Side-chain requirements for a nanobody against Clostridium NifZ

A tryptophan, following two glycines in a long loop, marks the site considered here on the nitrogen fixation protein NifZ from Clostridium. The site also takes in a phenylalanine and a valine on a strand, along with several polar and acidic residues. The binder is a 126-residue nanobody that meets this surface with all three complementarity-determining regions (CDRs).

Target sequence: MKFNKNDRVKVIKDITNSYDDVLGETGTIKAISCTDNKNYVYFIDCDNNVGGWSNNQLNIKDGHGISCLEEEIELIK

Starting nanobody: EVQLVESGGGLVQPGGSLRLSCAASGRTFRYGPMAWYRQAPGKGRELVAGIVRDGLTDYADSVKGRFTISRDNAKNTLYLQMNSLRPEDTAVYYCVAIDIPPNSDNVFGSGYTRYWGQGTLVTVSS

Computed backbone of the complex, before any changes:
Amino acid sequence: MKFNKNDRVKVIKDITNSYDDVLGETGTIKAISCTDNKNYVYFIDCDNNVGGWSNNQLNIKDGHGISCLEEEIELIK
Amino acid sequence: EVQLVESGGGLVQPGGSLRLSCAASGRTFRYGPMAWYRQAPGKGRELVAGIVRDGLTDYADSVKGRFTISRDNAKNTLYLQMNSLRPEDTAVYYCVAIDIPPNSDNVFGSGYTRYWGQGTLVTVSS
Repeated sequence: MKFNKNDRVKVIKDITNSYDDVLGETGTIKAISCTDNKNYVYFIDCDNNVGGWSNNQLNIKDGHGISCLEEEIELIK
Repeated sequence: EVQLVESGGGLVQPGGSLRLSCAASGRTFRYGPMAWYRQAPGKGRELVAGIVRDGLTDYADSVKGRFTISRDNAKNTLYLQMNSLRPEDTAVYYCVAIDIPPNSDNVFGSGYTRYWGQGTLVTVSS
């Protein structure tokens, strides 16, 4: 696991072609989970509205939520 | 108000196919986790398939290789393609949206299911 909750990250890659205009967006990691204990999934509260989802438990406003794989993001200061 | 509306259920012969659809409205579900659950008569609800995004999916062992979950983010619609249907697939199928907590071991945990549709009945019988 390369990242922690509250890390500031930038989307640098879209390896599944499911994020048309999310490349270059920045945000804050709000939750970390996984599928079948094999792939870390990072739930990010984007700084901008990107047409994503919302999540009450994570306080993510409607349109600001995305999910990224570990290799799709990098830390920013 | 959030609404999830399933369609596509019906009666089908063993070995047949059905495609379920779920129209979501009331908020944006694009890029967030969604799932299909089912409940057979006299049984509890069980996860059938979950999706976070294209290529990031989970399936119950009993449906793996036969069912495919997918979504159309532009239409806010979730799909379940069911092939090679068996009598044991007979159940009410529910579209589910998930609100993940800050800490979880699995995206599709049953405790994270926030919104449920009314269900669509699938009957697999001769």

All structures and binding outcomes here are computational predictions, with no assay behind them. Numbering is sequential along each chain and follows no antibody scheme. Substitutions are always in the binder, and each variant is built on and compared with the working design, the best so far.

1. Carrying P102->W, the binder is predicted to be greatly impaired in binding relative to the starting design. The CDR3 proline rests against target L58, whereas the variant cannot be placed reliably on the target. A large indole probably does not fit where the compact ring sits.

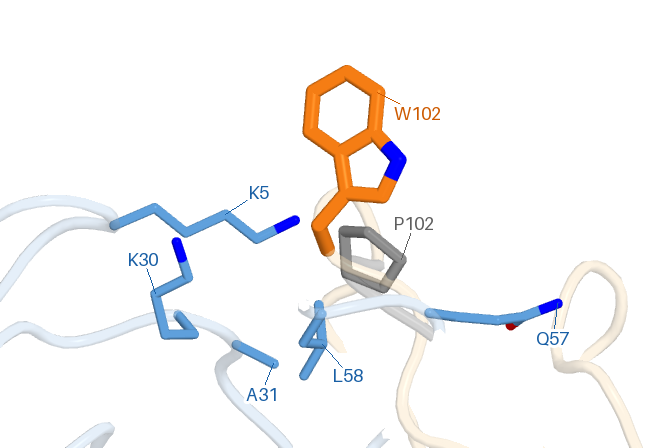
P102->W near target K5, Q57 and L58, with the old side chain gray, the new one orange and target residues blue. The close-ups each come from a single predicted structure, whose polar contacts are dashed; the text follows the consensus of the predictions, so the two can differ.

2. Should the binder carry R53->N, its predicted affinity falls sharply. This CDR2 arginine forms a salt bridge with target E72, lies against Y19, and hydrogen-bonds to T16 and the S67 backbone. No dependable binding mode emerges with asparagine, which is presumably too short to span these partners and has no charge to offer the glutamate.

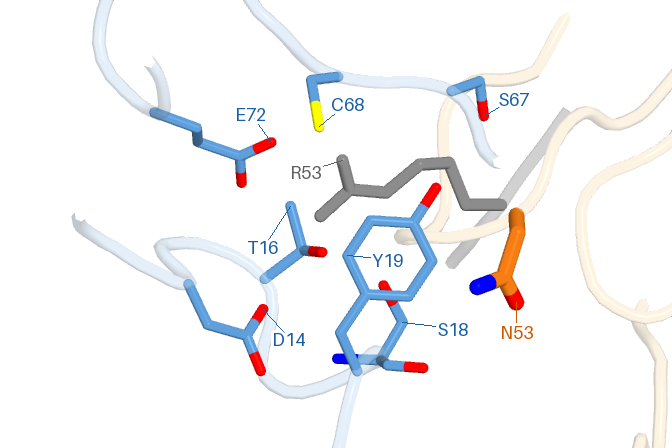
R53->N overlaid on the earlier pose, with target T16, Y19, S67 and E72.

3. Introduce Y31->V/D99->Q and the result is a steep decline in modelled binding. In CDR1, Y31 contacts target Y19, V22, G52 and I66, while D99 in CDR3 meets target N55 and Q57. The variant's position is uncertain, and the cause could be the lost aromatic surface, the longer, neutral side chain at 99, or both.

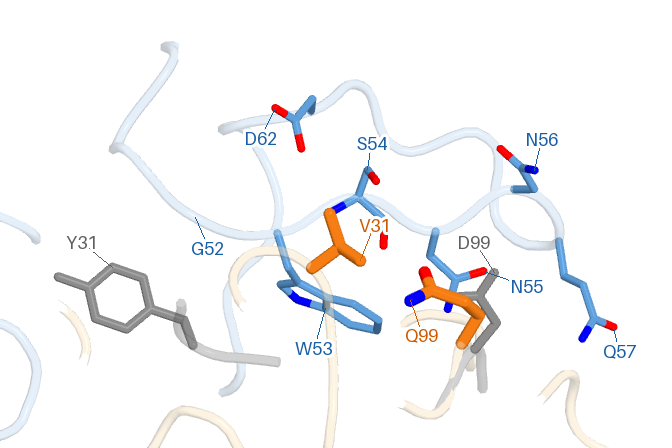
Y31->V/D99->Q overlaid on the earlier pose, with target G52, N55 and Q57.

4. With R30->P/I100->H, the binder is expected to bind far more weakly than the working design. R30 in CDR1 shares a backbone hydrogen bond with target W53, and I100 in CDR3 sits against target F43. Proline removes a backbone donor and histidine brings polarity to a hydrophobic contact, so either might explain why no convincing complex forms.

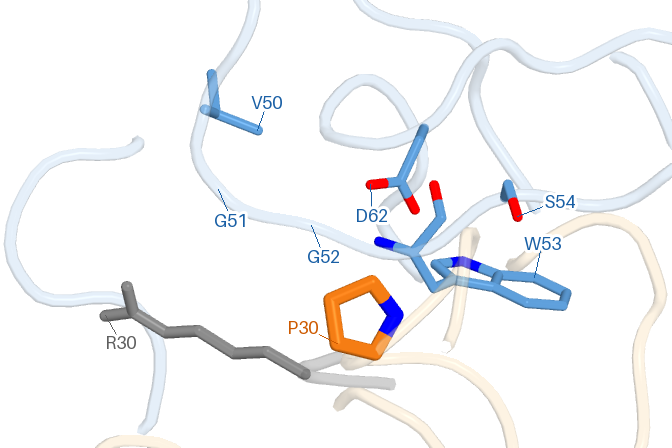
R30->P overlaid on the earlier pose, with target G52, W53 and S54.

5. Should the binder carry Y112->G, its computed affinity rises. The CDR3 tyrosine has no stable contact, and glycine only grazes target Q57. Binder D99 now also rests against that glutamine, while binder Y31 and P33 lose contact with target V22 and W53, respectively. Removing the ring may let CDR3 settle more comfortably, although the contacts do not establish this. The substitution is kept.

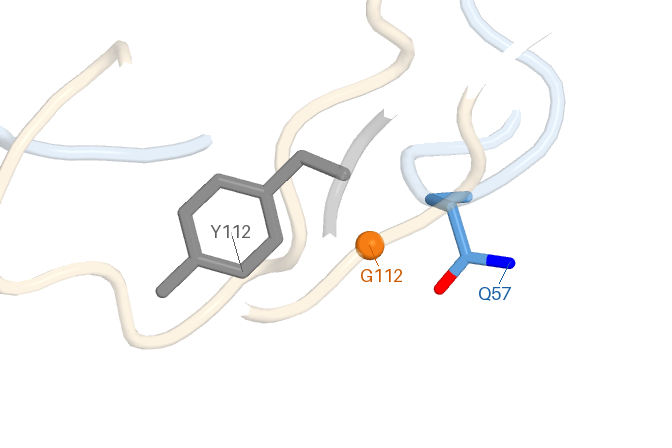
Y112->G beside target Q57.

6. Introducing G55->I/D105->V yields an improvement in predicted binding. In CDR2, isoleucine reaches target T16, where glycine makes no lasting contact. In CDR3, valine skims target S33 and C34 just as aspartate does, but removes a negative charge facing an acidic protein. CDR1 also shifts, giving up backbone hydrogen bonds to target W53. Added packing or reduced repulsion could explain the gain, and both substitutions enter the working design.

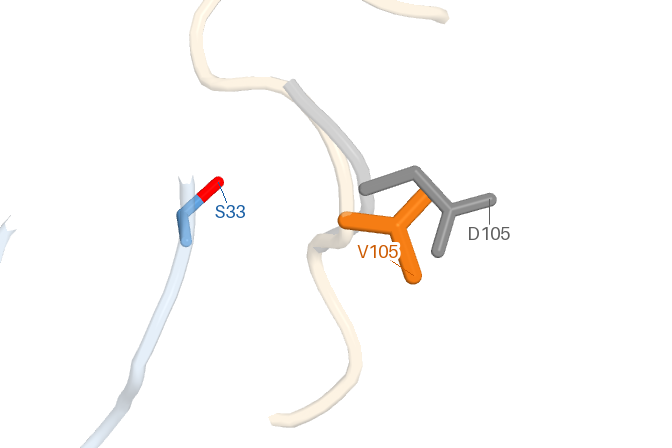
D105->V beside target S33.

7. Carrying Y31->R/P101->D, the binder is modelled as weaker than the working design. Arginine preserves the tyrosine's packing against target S18 and Y19 but loses its hydrogen bond to the S18 backbone. In CDR3, aspartate lies against target Q57, which proline only brushes. This pair alone cannot show which change is costly.

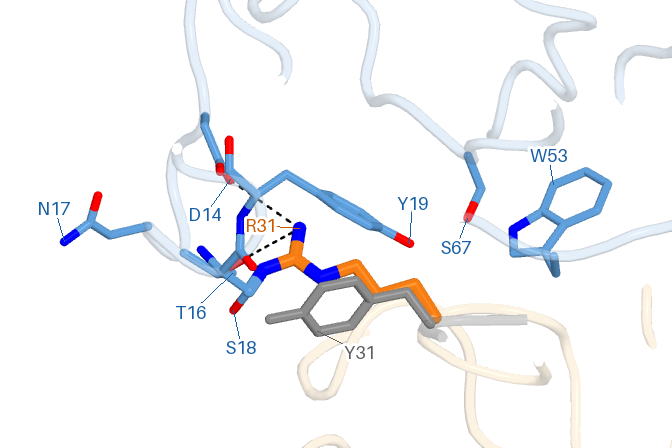
Y31->R with target S18, Y19 and W53.

8. If the binder carries V52->I, its affinity is expected to fall. The CDR2 valine lightly touches target T35, V41 and S67, while isoleucine presses against V41 and F43. Binder R53 loses its packing against target S67, and binder S104 and N106 lose hydrogen bonds to target S33. The extra carbon may displace neighbouring contacts worth more than those it creates.

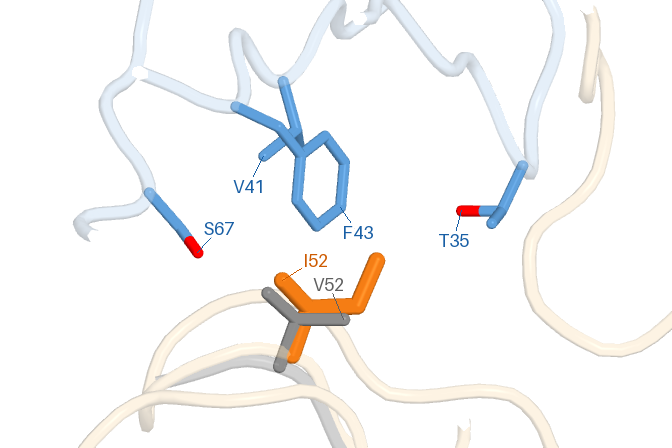
V52->I with target T35, V41, F43 and S67.

9. Introduce P102->G and there is essentially no shift in predicted binding. Glycine keeps the backbone hydrogen bond to target K5 and gives up the contact with target L58. That contact therefore seems dispensable, supporting bulk as the problem with tryptophan. The working design retains proline.

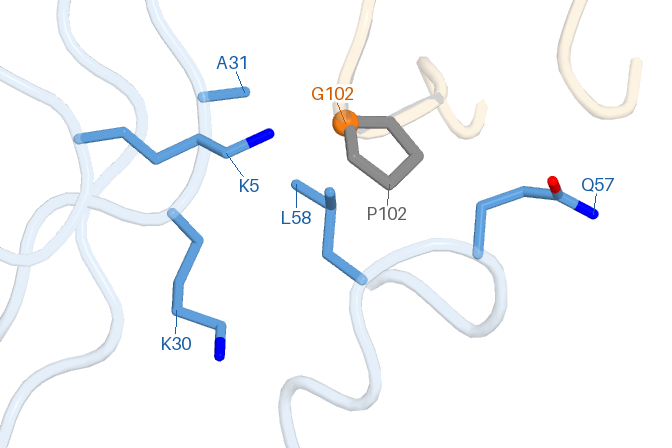
P102->G with target K5, Q57 and L58.

10. Bearing L56->F, the binder is impaired in computed binding relative to the working design. The CDR2 leucine nestles among target N39, V41 and L69, whereas phenylalanine leaves them for T35. A branched aliphatic side chain apparently fits this patch better than a broad, flat ring.

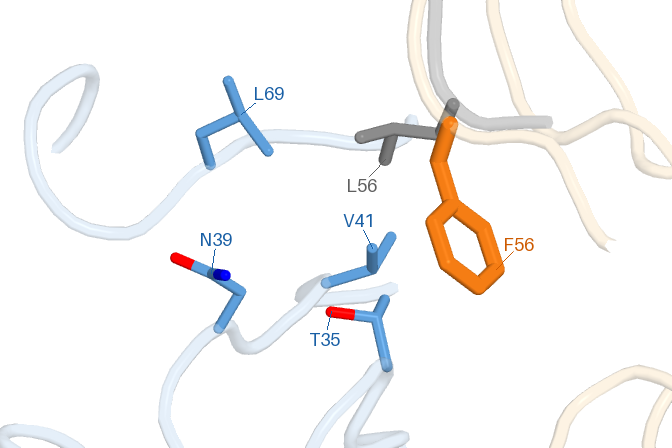
L56->F with target T35, N39, V41 and L69.

11. Should the binder carry V52->I/P101->D, its predicted affinity drops. Marginal contacts again become closer ones, with isoleucine against target V41 and F43 and aspartate against target Q57, while binder Y31 loses its hydrogen bond to target S18. Since V52->I is unfavourable alone, the aspartate evidently fails to rescue it.

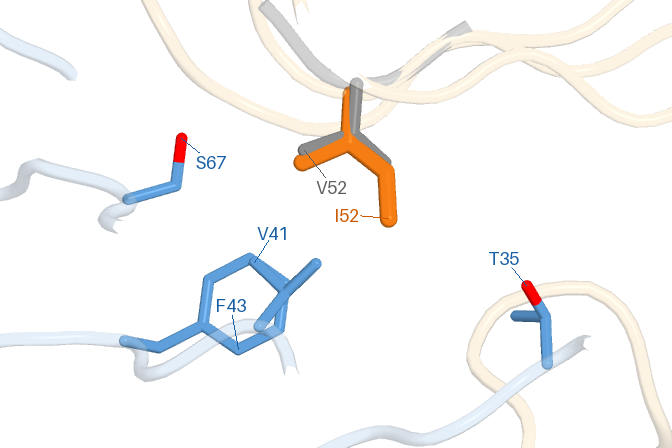
V52->I among target T35, V41, F43 and S67.

12. Introducing Y31->R alone leaves modelled binding about the same. Here arginine reproduces both the tyrosine's packing against target S18 and Y19 and its hydrogen bond to the S18 backbone. A long side chain with a polar tip seems sufficient, which points to P101->D, alone or in combination, as the liability in variant 7. Tyrosine stays in the working design.

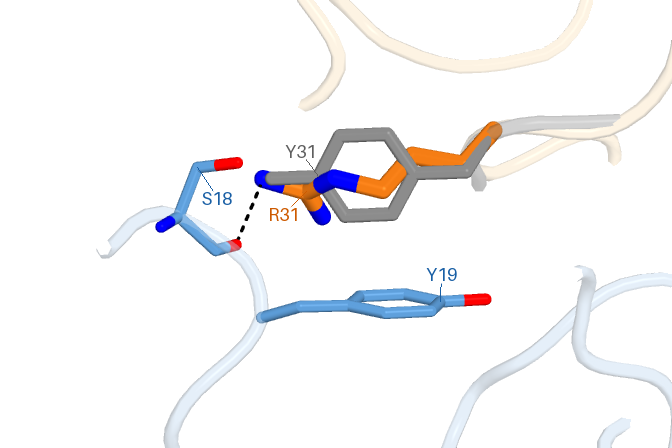
Y31->R beside target S18 and Y19.

13. Carrying Y31->R/G32->P, the binder is predicted to be severely impaired. In the working design, Y31 engages target S18 and Y19 and G32 just reaches target W53, but the variant finds no reliable placement. Because the arginine alone is tolerated, proline is the likely cause, perhaps by forbidding a CDR1 conformation open to glycine.

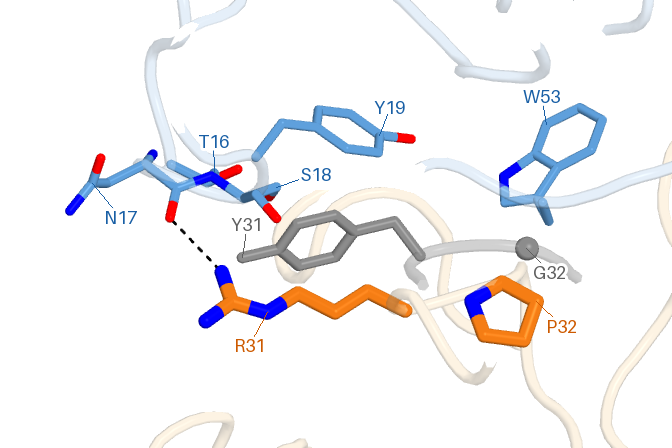
Y31->R/G32->P with target S18, Y19 and W53.

14. Should the binder carry I100->F, its computed affinity falls steeply. Phenylalanine retains the isoleucine's contact with target F43 and backbone hydrogen bond to N55, and also reaches target W53 and L58. These local contacts do not explain the loss. The ring may strain the wider fit, as binder T28 and Y31 both change partners.

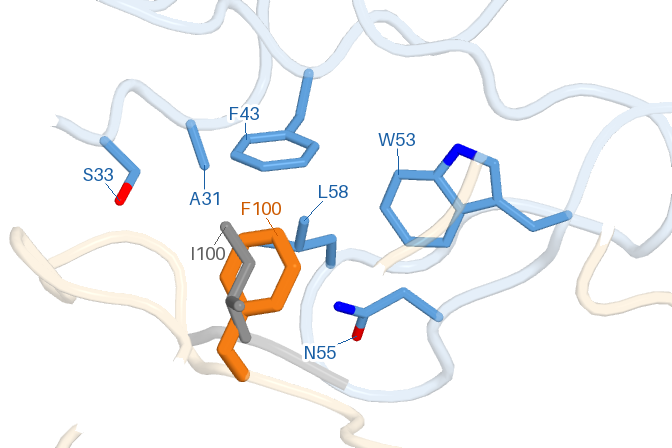
I100->F with target F43, W53, N55 and L58.

15. Introduce R30->N/D99->H and a large decline in predicted binding follows. In the working design, R30 forms a salt bridge with target D21, hydrogen-bonds to the V50 backbone and lies along G51 and G52. Binder D99 contacts target N55 and Q57 and hydrogen-bonds to the N56 backbone. The variant has no trustworthy pose, and disrupting either polar network could be responsible.

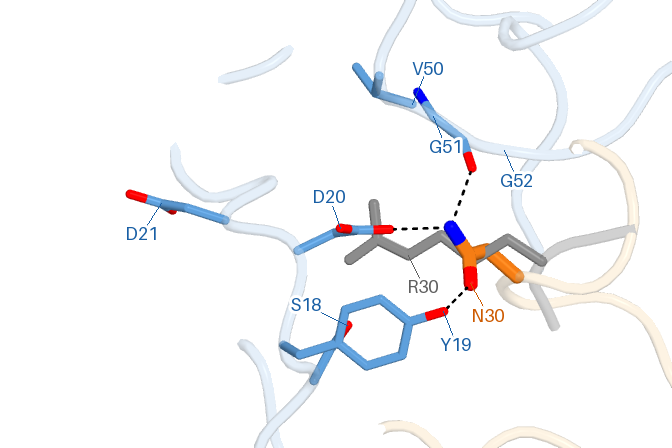
R30->N with target D21, V50, G51 and G52.

16. With D58->E/I100->F, the binder is expected to be weaker than the working design. The CDR2 aspartate sits near the like charge of target D36, whereas glutamate makes no persistent contact. Phenylalanine again keeps the contacts with target F43 and N55 and adds L58. The loss is milder than with I100->F alone, possibly because repulsion is eased, but D58->E is untested by itself.

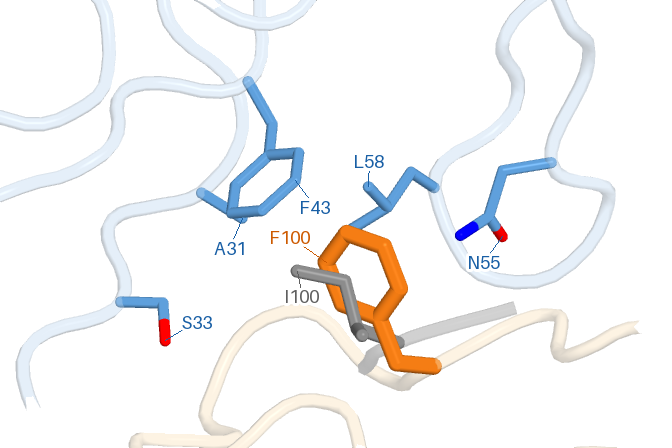
I100->F with target F43, N55 and L58.

The best design overall is variant 6, which carries G55->I/D105->V/Y112->G. It is predicted to bind far better than the starting nanobody, and its interface is modelled with moderate confidence.

Final nanobody: EVQLVESGGGLVQPGGSLRLSCAASGRTFRYGPMAWYRQAPGKGRELVAGIVRDILTDYADSVKGRFTISRDNAKNTLYLQMNSLRPEDTAVYYCVAIDIPPNSVNVFGSGGTRYWGQGTLVTVSS

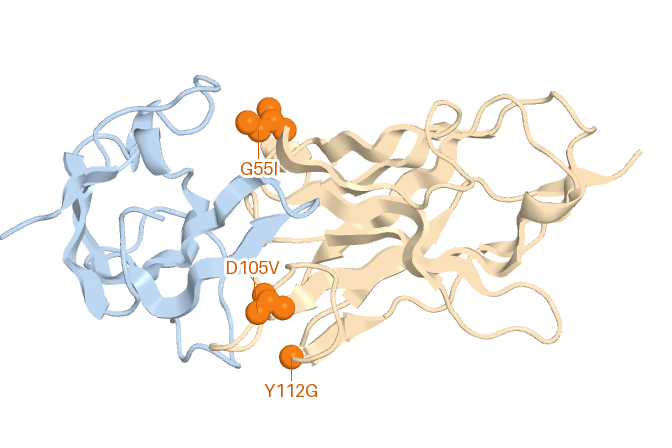
The final complex, with the target pale blue, the binder pale orange and side chains that differ from the start as orange spheres.

The predictions favour a binder with modestly sized aliphatic side chains at the hydrophobic centre. Binder P33, I100 and V107 cover target F43, while binder L56 meets target V41 and L69. Around them, the preferred design uses long, positive side chains, R53 for target D14 and E72 and R30 for target D21, and places D99 against the target loop from N55 to Q57. Of these charged residues, only R53 is tested alone. Binder position 31 accepts either tyrosine or arginine.

The predicted gains come from glycine at binder position 112 and from isoleucine at 55 together with valine at 105. The changes to avoid are asparagine at 53, isoleucine at 52 and aromatic rings at 56, 100 or 102, and probably also proline at 32 and aspartate at 101. On this surface, a larger side chain can touch more of the target and still lower the predicted affinity.